# Reading a minibinder's interface with a GCN5 family acetyltransferase

The target, a GCN5 family acetyltransferase from Sulfuricellaceae: MAQAVQLRPIQPEDRAFLYHVYGSTRAAEMDLLNLDDTQKQAFLTMQFNAQHQYYSSQFPHAHFEILELNNEAIGRLYTDRHQHEIHIIDITLLPEFRGQGIGSALLQKLLDEAASTDKCVSIHVEQLNPAMRLYKRLGFRLVQDGGIYMQMEWCPPYSRS

The starting binder, 63 residues long: SRPEKAIKVLKKYYKQILLYKDALLPMLKDEGKETKKEKEEFMEEILELIEEFEEELEEEEKQ

Predicted structure:
């Protein structure tokens, strides 16, 4: 039976969960750096705090949301909606919830919304992010290779004037 | 190699922190001065780690 993922706005109490989500995407990279556990946590804390501050300052009107399944937090979805674009700032699931179609279902809902409101969808994806295959399969195309981030875009098949 | 992968990862994090630091400067917040200094110090730490891995890579090439 398909389970419905729910969205709710982040709250200050979610900070530890969001840190956990961030760290879950970085574990393999941290293992490369010859850092002990204390050094890894310091590194991740600085990076997470900097990203968190950057997102809140650069996207003051974005929806910063927690993904929930059965009242359990499973990830985050950060989006910023504009007149002609839905920008995905970040979409991340905890590892135990990946590979189950949840991410693709969430993306498809955003693409459906964009089509119904005559918008494109954009995302900046880190190089080497394994989700690149999913984005390409859903019809996103590379717009710009910006070094550390790849700009990808999806537009409705029948552009409306 | 592992040192090559580590350098690539560290360069990514360096560029991310630089992006985050530069975006805050136009805001001119009181918090920005302290976080700017902290980010600059962290960036220096990243460069030191890169140098260590570059030295490790050079040693491997001599072997």
């Amino acid at each position: 039976m398909a389970q419905a993922v729910q969205l709710r706005p982040i709250q200050p109490e979610d900070r530890a969960f969001l840190y956990h989500v961030y760290g879950s995407t970085r574990a393999a990279e941290m293992d490369l750096l010859n850092l002990d556990d204390t050094q890894k946590q310091a590194f991740l804390t600085m990076q997470f705090n900097a990203q968190h501050q950057y997102y809140s300052s650069q996207f003051p009107h974005a929806h910063f949301e927690i993904l929930e399944l059965n009242n359990e937090a499973i990830g985050r979805l950060y989006t910023d909606r504009h007149q002609h674009e839905i920008h995905i700032i970040d979409i991340t699931l905890l590892p135990e919830f990946r590979g189950q179609g949840i991410g693709s279902a969430l993306l498809q809902k955003l693409l459906d919304e964009a089509a119904s409101t005559d918008k494109c969808v954009s995302i900046h994806v880190e190089q080497l992010n394994p989700a690149m295959r999913l984005y390409k399969r859903l019809g996103f195309r590379l717009v710009q290779d910006g070094g550390i981030y790849m700009q990808m875009e999806w537009c409705p098949p029948y552009s409306r004037s | 190699s592992r040192p090559e992968k580590a350098i690539k990862v560290l360069k990514k994090y360096y560029k991310q922190i630089l992006l985050y630091k530069d975006a805050l400067l136009p805001m001119l917040k009181d918090e920005g001065k302290e976080t700017k200094k902290e980010k600059e110090e962290f960036m220096e730490e990243i460069l030191e780690l890169i140098e260590e891995f570059e030295e490790e890579l050079e040693e491997e090439e001599k072997q």

The target's site includes helical residues from Arg26 to Leu32, a loop from Leu33 to Leu35, and a helical face running through Phe43, Met46, Gln47 and Tyr54. Strands add Glu126 and Tyr149, and a loop adds Ile148. The binder meets this surface with one long helix.

Every structure and outcome here is computed by a model, and none is measured. Each variant alters the binder and is compared with the parent sequence, meaning the best design so far.

## 1. p.Ile17Glu, p.Glu38Pro, p.Phe53Glu

Binder Ile17 rests on target Gln47, binder Glu38 grazes target Met46, and binder Phe53 covers target Leu33 and Asn34. In what direction, if any, do these substitutions move binding?

Prediction: Sharply downward. The model finds no reliable placement for the binder. Two nonpolar contact residues become charged and proline interrupts helical hydrogen bonding, so any of the three could be responsible.

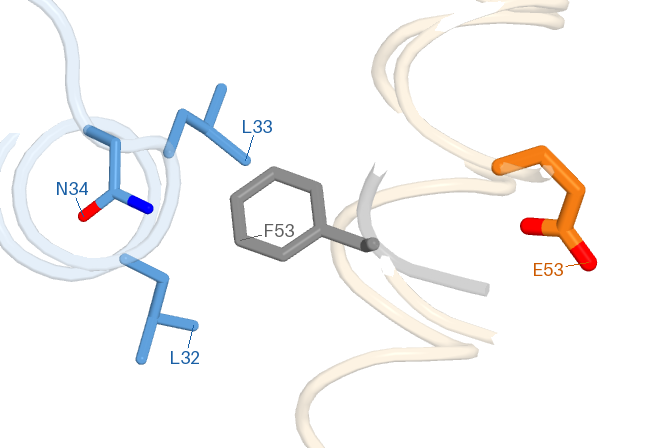
p.Phe53Glu, overlaid on the parent's pose near target Leu32, Leu33 and Asn34, with the old side chain gray, the new one orange and target residues blue. Throughout, dashed lines are the polar contacts of just the one model drawn; the description keeps to bonds found in a majority of the models.

## 2. p.Lys15Arg, p.Glu31Leu

Binder Lys15 lies against target Ile148, while binder Glu31 has no lasting contact. Would this variant bind more weakly than the parent sequence, or more strongly?

Prediction: Much more weakly, most likely. Arg15 still touches Ile148, and Leu31 stays clear of the target. Hydrogen bonds from binder Arg2 to target Asp31 and from the binder's Tyr13 backbone to target Gln47 disappear, but the contacts hardly explain so large a drop.

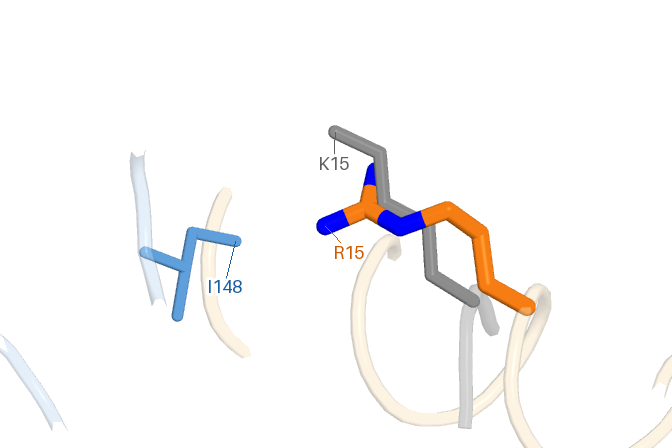
p.Lys15Arg beside target Ile148.

## 3. p.Tyr13Gly, p.Leu24Met, p.Glu56Arg

Binder Tyr13 nestles among target Arg26, Glu29, Met30, Phe43 and Gln47, hydrogen bonding to Glu29. Binder Leu24 meets target Gln53, and binder Glu56 brushes target Asn34. How does predicted affinity change?

Prediction: It falls steeply. No convincing complex emerges. Glycine removes a well-connected ring and favors helices poorly, making it the leading suspect of the three.

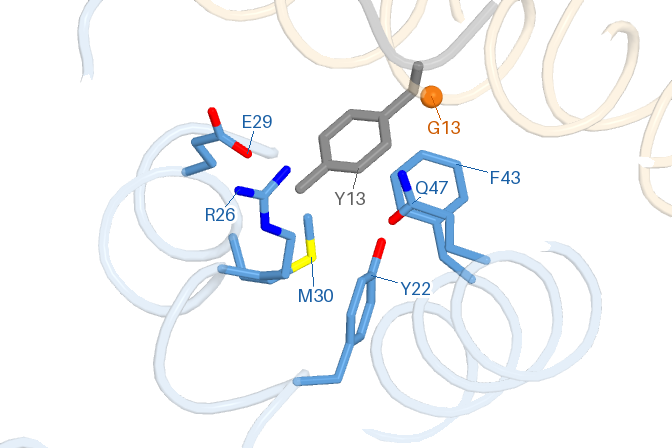
p.Tyr13Gly among target Arg26, Glu29, Met30, Phe43 and Gln47.

## 4. p.Val9Leu, p.Lys12Arg

Binder Val9 touches target Glu29. Binder Lys12 forms salt bridges with target Glu29 and Glu126, lies against Ile148 and sits near the like-charged Arg26. Is binding gained or reduced?

Prediction: Greatly reduced. Leu9 reaches target Leu33 as well, but Arg12 loses Glu126, and binder Ala6 and Tyr13 shed contacts. Arginine keeps the charge, yet its broad tip may fit poorly between the two acids.

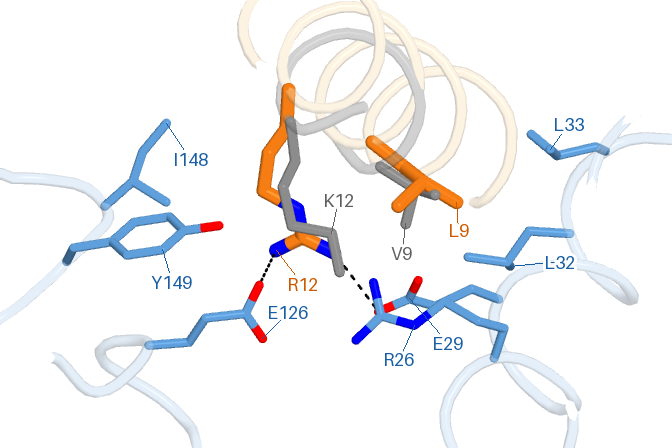
p.Lys12Arg and p.Val9Leu near target Arg26, Glu29, Leu33 and Glu126.

## 5. p.Leu10Phe, p.Leu19Phe, p.Leu24Ile

These binder leucines touch the target at Leu33 and Phe43 (Leu10), Tyr54 (Leu19) and Gln53 (Leu24). Which way, if any, does binding move?

Prediction: Far downward. The binder's position becomes uncertain. All three side chains remain hydrophobic, so shape is the likely difficulty.

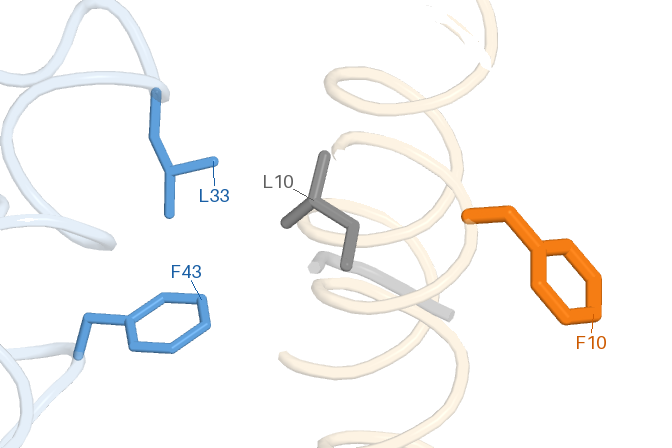
p.Leu10Phe, overlaid on the parent's pose, beside target Leu33 and Phe43.

## 6. p.Leu10Ile, p.Leu19Phe

Again binder Leu10 starts against target Leu33 and Phe43, and binder Leu19 against target Tyr54. Is this variant weaker than the parent sequence, or stronger?

Prediction: Probably far weaker. Once more there is no dependable pose. Isoleucine branches closer to the backbone and may fit badly, but Phe19 is shared with the previous variant and could account for both results.

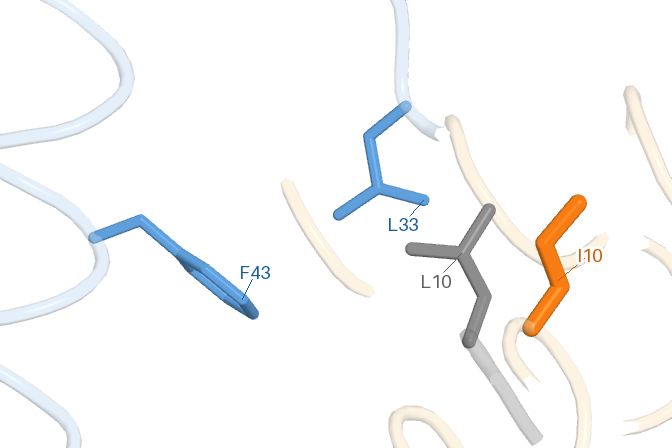
p.Leu10Ile beside target Leu33 and Phe43.

## 7. p.Gln16Ile, p.Leu28Asp, p.Asp30Lys

Binder Gln16 hydrogen bonds to target Glu126 and Tyr149 and leans on Ile148. Binder Leu28 and Asp30 make no regular contact. What happens to predicted affinity?

Prediction: It falls. Ile16 keeps only Ile148, and the other two still do not engage. A hydrocarbon cannot replace an amide's hydrogen bonds, which plausibly explains the loss.

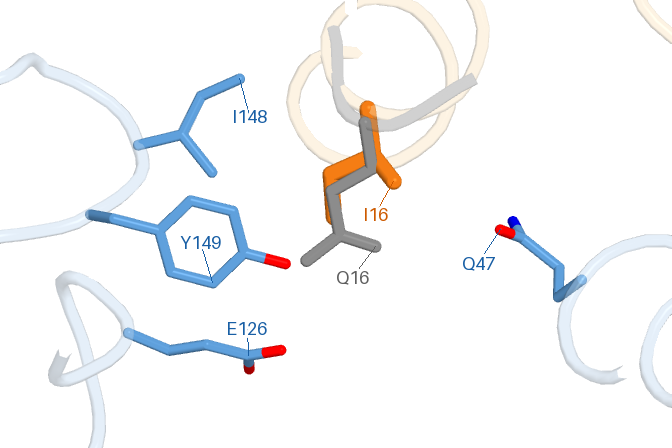
p.Gln16Ile near target Glu126, Ile148 and Tyr149.

## 8. p.Lys8His, p.Tyr13Asp, p.Glu31Ala

Binder Lys8 skims target Leu128, binder Tyr13 fills its niche between target Glu29 and Phe43, and binder Glu31 is free of the target. Do we gain binding or lose it?

Prediction: We lose a great deal. The model cannot settle on a complex. Aspartate, like glycine, removes the ring, and it would also bring negative charge near target Glu29. Neither variant, however, changes Tyr13 alone.

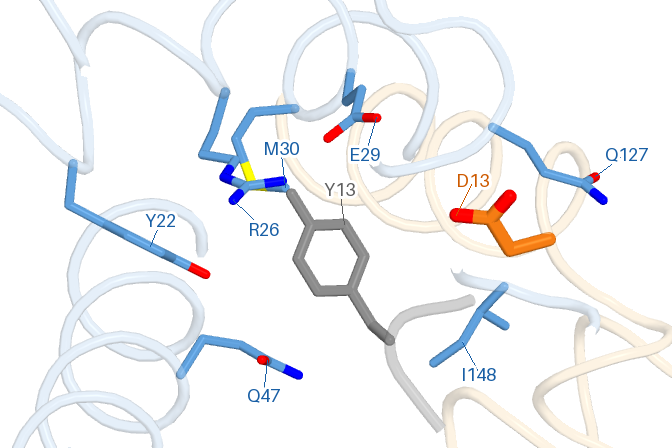
p.Tyr13Asp, overlaid on the parent's pose, near target Arg26, Glu29, Met30 and Gln47.

## 9. p.Lys39Gln, p.Glu44Asn, p.Leu49Gln

Binder Lys39 touches target Ala50 and hydrogen bonds to Gln53. Binder Glu44 has no lasting contact, and binder Leu49 rests on target Leu35. In what direction does binding go?

Prediction: Upward. Binder Gln49 hydrogen bonds to the backbone of target Asn34, binder Gln39 settles on target Met46, and Asn44 stays clear. Binder Val9 gains target Leu33, and binder Ile17 gains Met46. An amide suits exposed loop backbone, which may help, though the credit cannot be divided. The two hydrogen bonds lost in variant 2 vanish here too, so they appear dispensable.

This variant becomes the parent sequence.

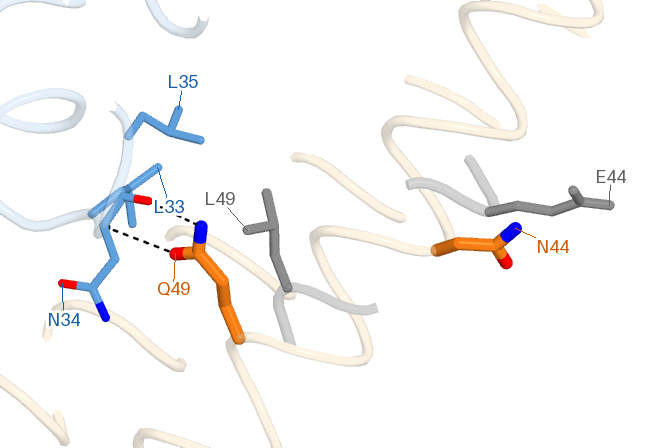
p.Leu49Gln and p.Glu44Asn, shown with target Leu33, Asn34 and Leu35.

## 10. p.Lys5Arg, p.Ile46Val

In this parent sequence, binder Lys5 touches target Leu32, and binder Ile46 makes no consistent contact. Should we expect weaker binding, or stronger?

Prediction: Weaker, most likely. Arg5 still touches Leu32, and Val46 remains out of contact. The contacts offer no explanation.

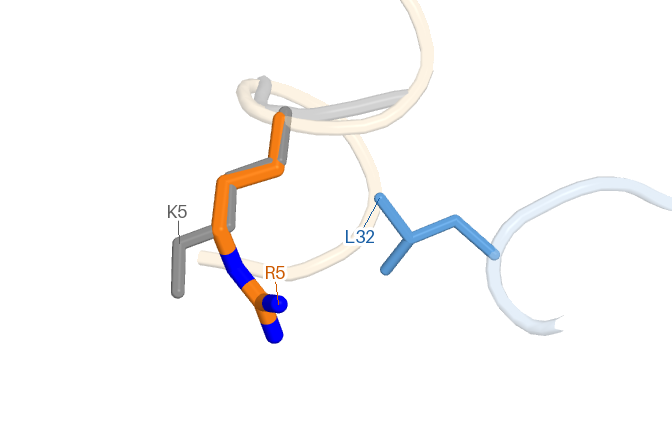
p.Lys5Arg beside target Leu32.

## 11. p.Arg2Lys, p.Ile17Asn, p.Lys29Glu

Binder Arg2 lies on target Leu32 and hydrogen bonds to its backbone and to Asn34. Binder Ile17 meets target Met46, while binder Lys29 has no regular partner. How does predicted affinity respond?

Prediction: It declines. Lys2 keeps the packing but neither hydrogen bond, perhaps because it lacks arginine's spread of donors. Asn17 exchanges Met46 for a hydrogen bond to target Gln47, and binder Glu29 stays unengaged. Either of the first two changes could be costly.

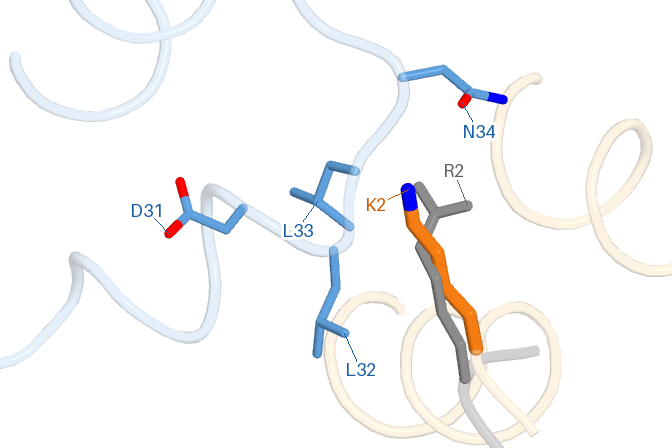
p.Arg2Lys near target Asp31, Leu32, Leu33 and Asn34.

## 12. p.Lys15Phe, p.Leu25Glu

Binder Lys15 lies against target Ile148, and binder Leu25 has no steady partner. Is binding gained or reduced?

Prediction: Gained. Phe15 sits on Ile148, while Glu25 stays off the target. Binder Tyr13 adds target Leu33, binder Ile17 adds Phe43, and binder Tyr20 hydrogen bonds to Gln51. A nonpolar ring probably suits isoleucine better than lysine or arginine does, although placing a charge at position 25 may also contribute.

Both substitutions join those of variant 9 in the parent sequence.

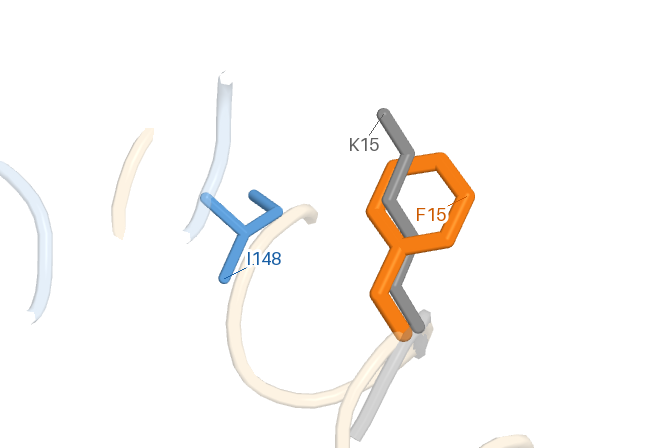
p.Lys15Phe beside target Ile148.

## 13. p.Tyr20Arg, p.Lys21Phe

Binder Tyr20 spans target Gln47, Ala50, Gln51 and Tyr54, with a hydrogen bond to Gln51. Binder Lys21 has no stable contact. Which way does binding shift?

Prediction: Steeply downward. Arg20 loses Gln47 and the hydrogen bond, Phe21 finds no partner, and binder Ile17 leaves target Phe43 and Met46. A flexible, charged chain seems a poor stand-in for a ring on this uncharged patch.

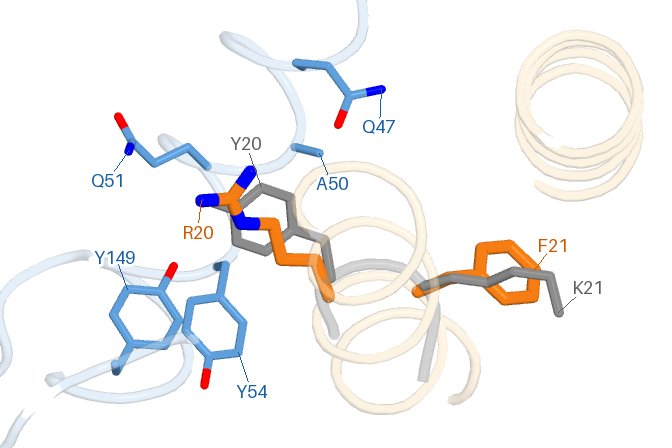
p.Tyr20Arg and p.Lys21Phe, shown with target Gln47, Ala50, Gln51 and Tyr54.

## 14. p.Lys5Arg, p.Ile17Asn

Binder Lys5 now only grazes target Leu32, and binder Ile17 sits against target Phe43 and Met46. Would this variant bind more weakly or more strongly?

Prediction: Far more weakly, in all likelihood. Arg5 settles on Leu32, and Asn17 trades both nonpolar partners for a hydrogen bond to target Gln47. Binder Val9 and Tyr13 lose target Leu33. The lost hydrophobic packing probably outweighs the new bond, though Arg5 also appeared in an earlier decline.

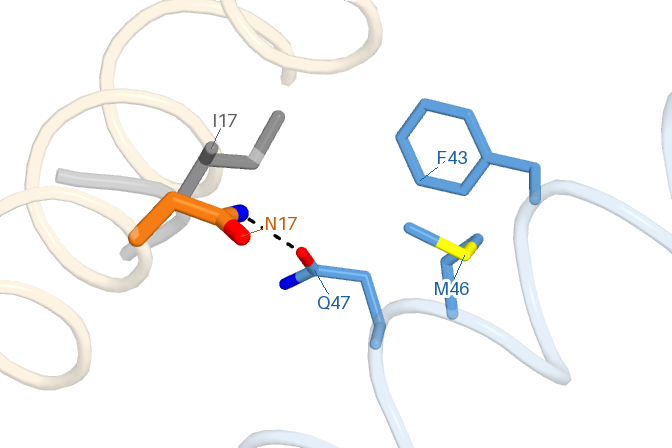
p.Ile17Asn near target Phe43, Met46 and Gln47.

## 15. p.Ile17Asn, p.Ile46Val, p.Glu56Lys

Of these binder residues, only Ile17 holds a steady contact, with target Phe43 and Met46. What change in predicted affinity follows?

Prediction: A large fall. Asn17 again turns to target Gln47, while Val46 and Lys56 make no lasting contact. Binder Arg2 also loses its hydrogen bond to target Asn34. Position 17 is the natural suspect, but Val46, too, has accompanied a decline before.

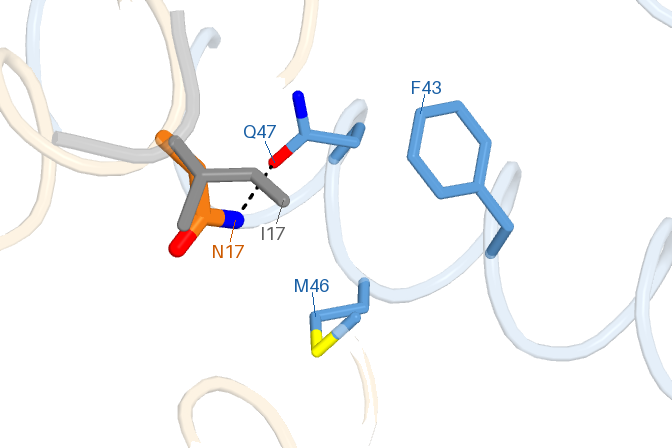
p.Ile17Asn with target Phe43, Met46 and Gln47.

## 16. p.Ile17Asn, p.Leu28Phe, p.Glu34Lys

Binder Ile17 starts on target Phe43 and Met46, binder Leu28 brushes target Gln53, and binder Glu34 has no regular partner. Is binding gained or lost?

Prediction: Lost, to a more moderate degree. Asn17 makes the same trade, Phe28 still only brushes Gln53, and Lys34 stays clear. Asn17 has accompanied a decline with every set of companions, which suggests that this spot prefers a nonpolar side chain.

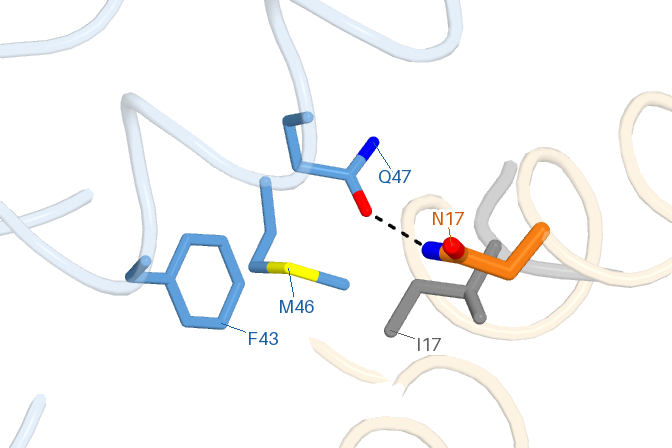
p.Ile17Asn beside target Phe43, Met46 and Gln47.

## 17. p.Lys12Arg, p.Gln16Leu, p.Ile17Gln

Binder Lys12 bridges target Glu29 and Glu126, binder Gln16 hydrogen bonds to target Glu126 and Tyr149, and binder Ile17 covers target Phe43 and Met46. In what direction does binding move?

Prediction: Sharply downward. Arg12 touches Glu126 but again forms no salt bridge with it. Leu16 rests on Tyr149 without hydrogen bonds, and Gln17 only skims target Met46, Gln47 and Ala50. Glu126 thus loses both polar partners as the nonpolar packing loosens, and both effects probably count.

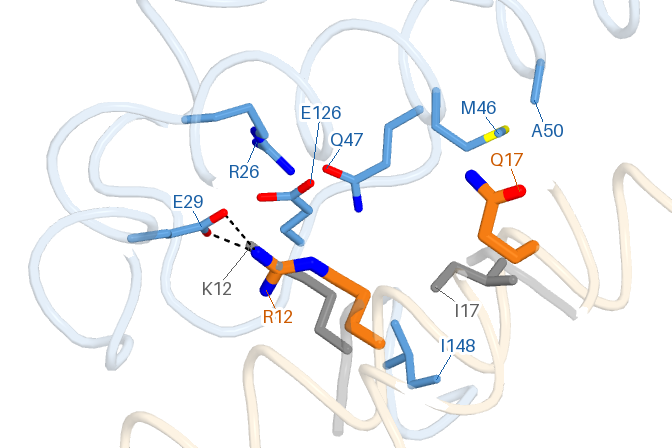
p.Lys12Arg and p.Ile17Gln near target Arg26, Glu29, Met46, Gln47 and Glu126.

## What this target wants from a binder

The best design is variant 12, carrying p.Lys15Phe, p.Leu25Glu, p.Lys39Gln, p.Glu44Asn and p.Leu49Gln. It is predicted to bind far better than the starting design, with a confidently modelled interface.

Its sequence: SRPEKAIKVLKKYYFQILLYKDALEPMLKDEGKETKKEQEEFMNEILEQIEEFEEELEEEEKQ

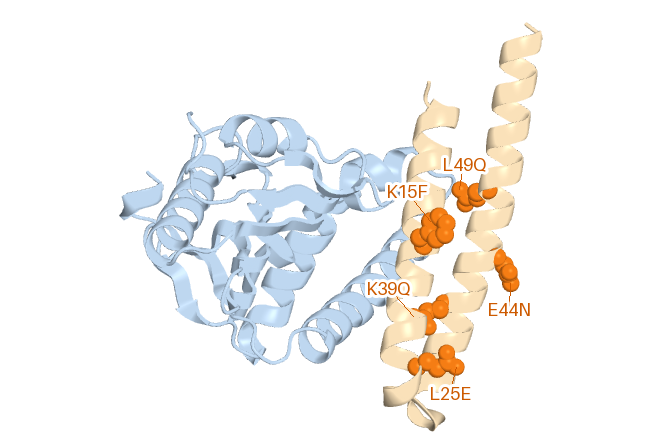
The final complex, with the target pale blue, the binder pale orange and the side chains that differ from the start as orange spheres.

Since substitutions always come in groups, these preferences are inferences. The predictions favor a nonpolar and aromatic center on the binder: Tyr13 between target Glu29 and Phe43, Ile17 on target Phe43 and Met46, and Tyr20 along target Gln47 to Tyr54. Around it they favor binder Phe15 on target Ile148, and leucines at binder positions 10 and 19, facing target Leu33 and Tyr54.

They also favor well-placed polar groups. Binder Lys12 pairs with target Glu29 and Glu126, binder Gln16 with target Glu126 and Tyr149, and binder Arg2 and Gln49 with the target's Leu32 to Asn34 stretch.

In the binder, the predictions argue against removing the rings at 13 and 20, putting polar residues at 17, or putting hydrocarbons at 16. Even conservative swaps, such as arginine for Lys12 or lysine for Arg2, call for caution, because keeping a charge need not keep its bonds.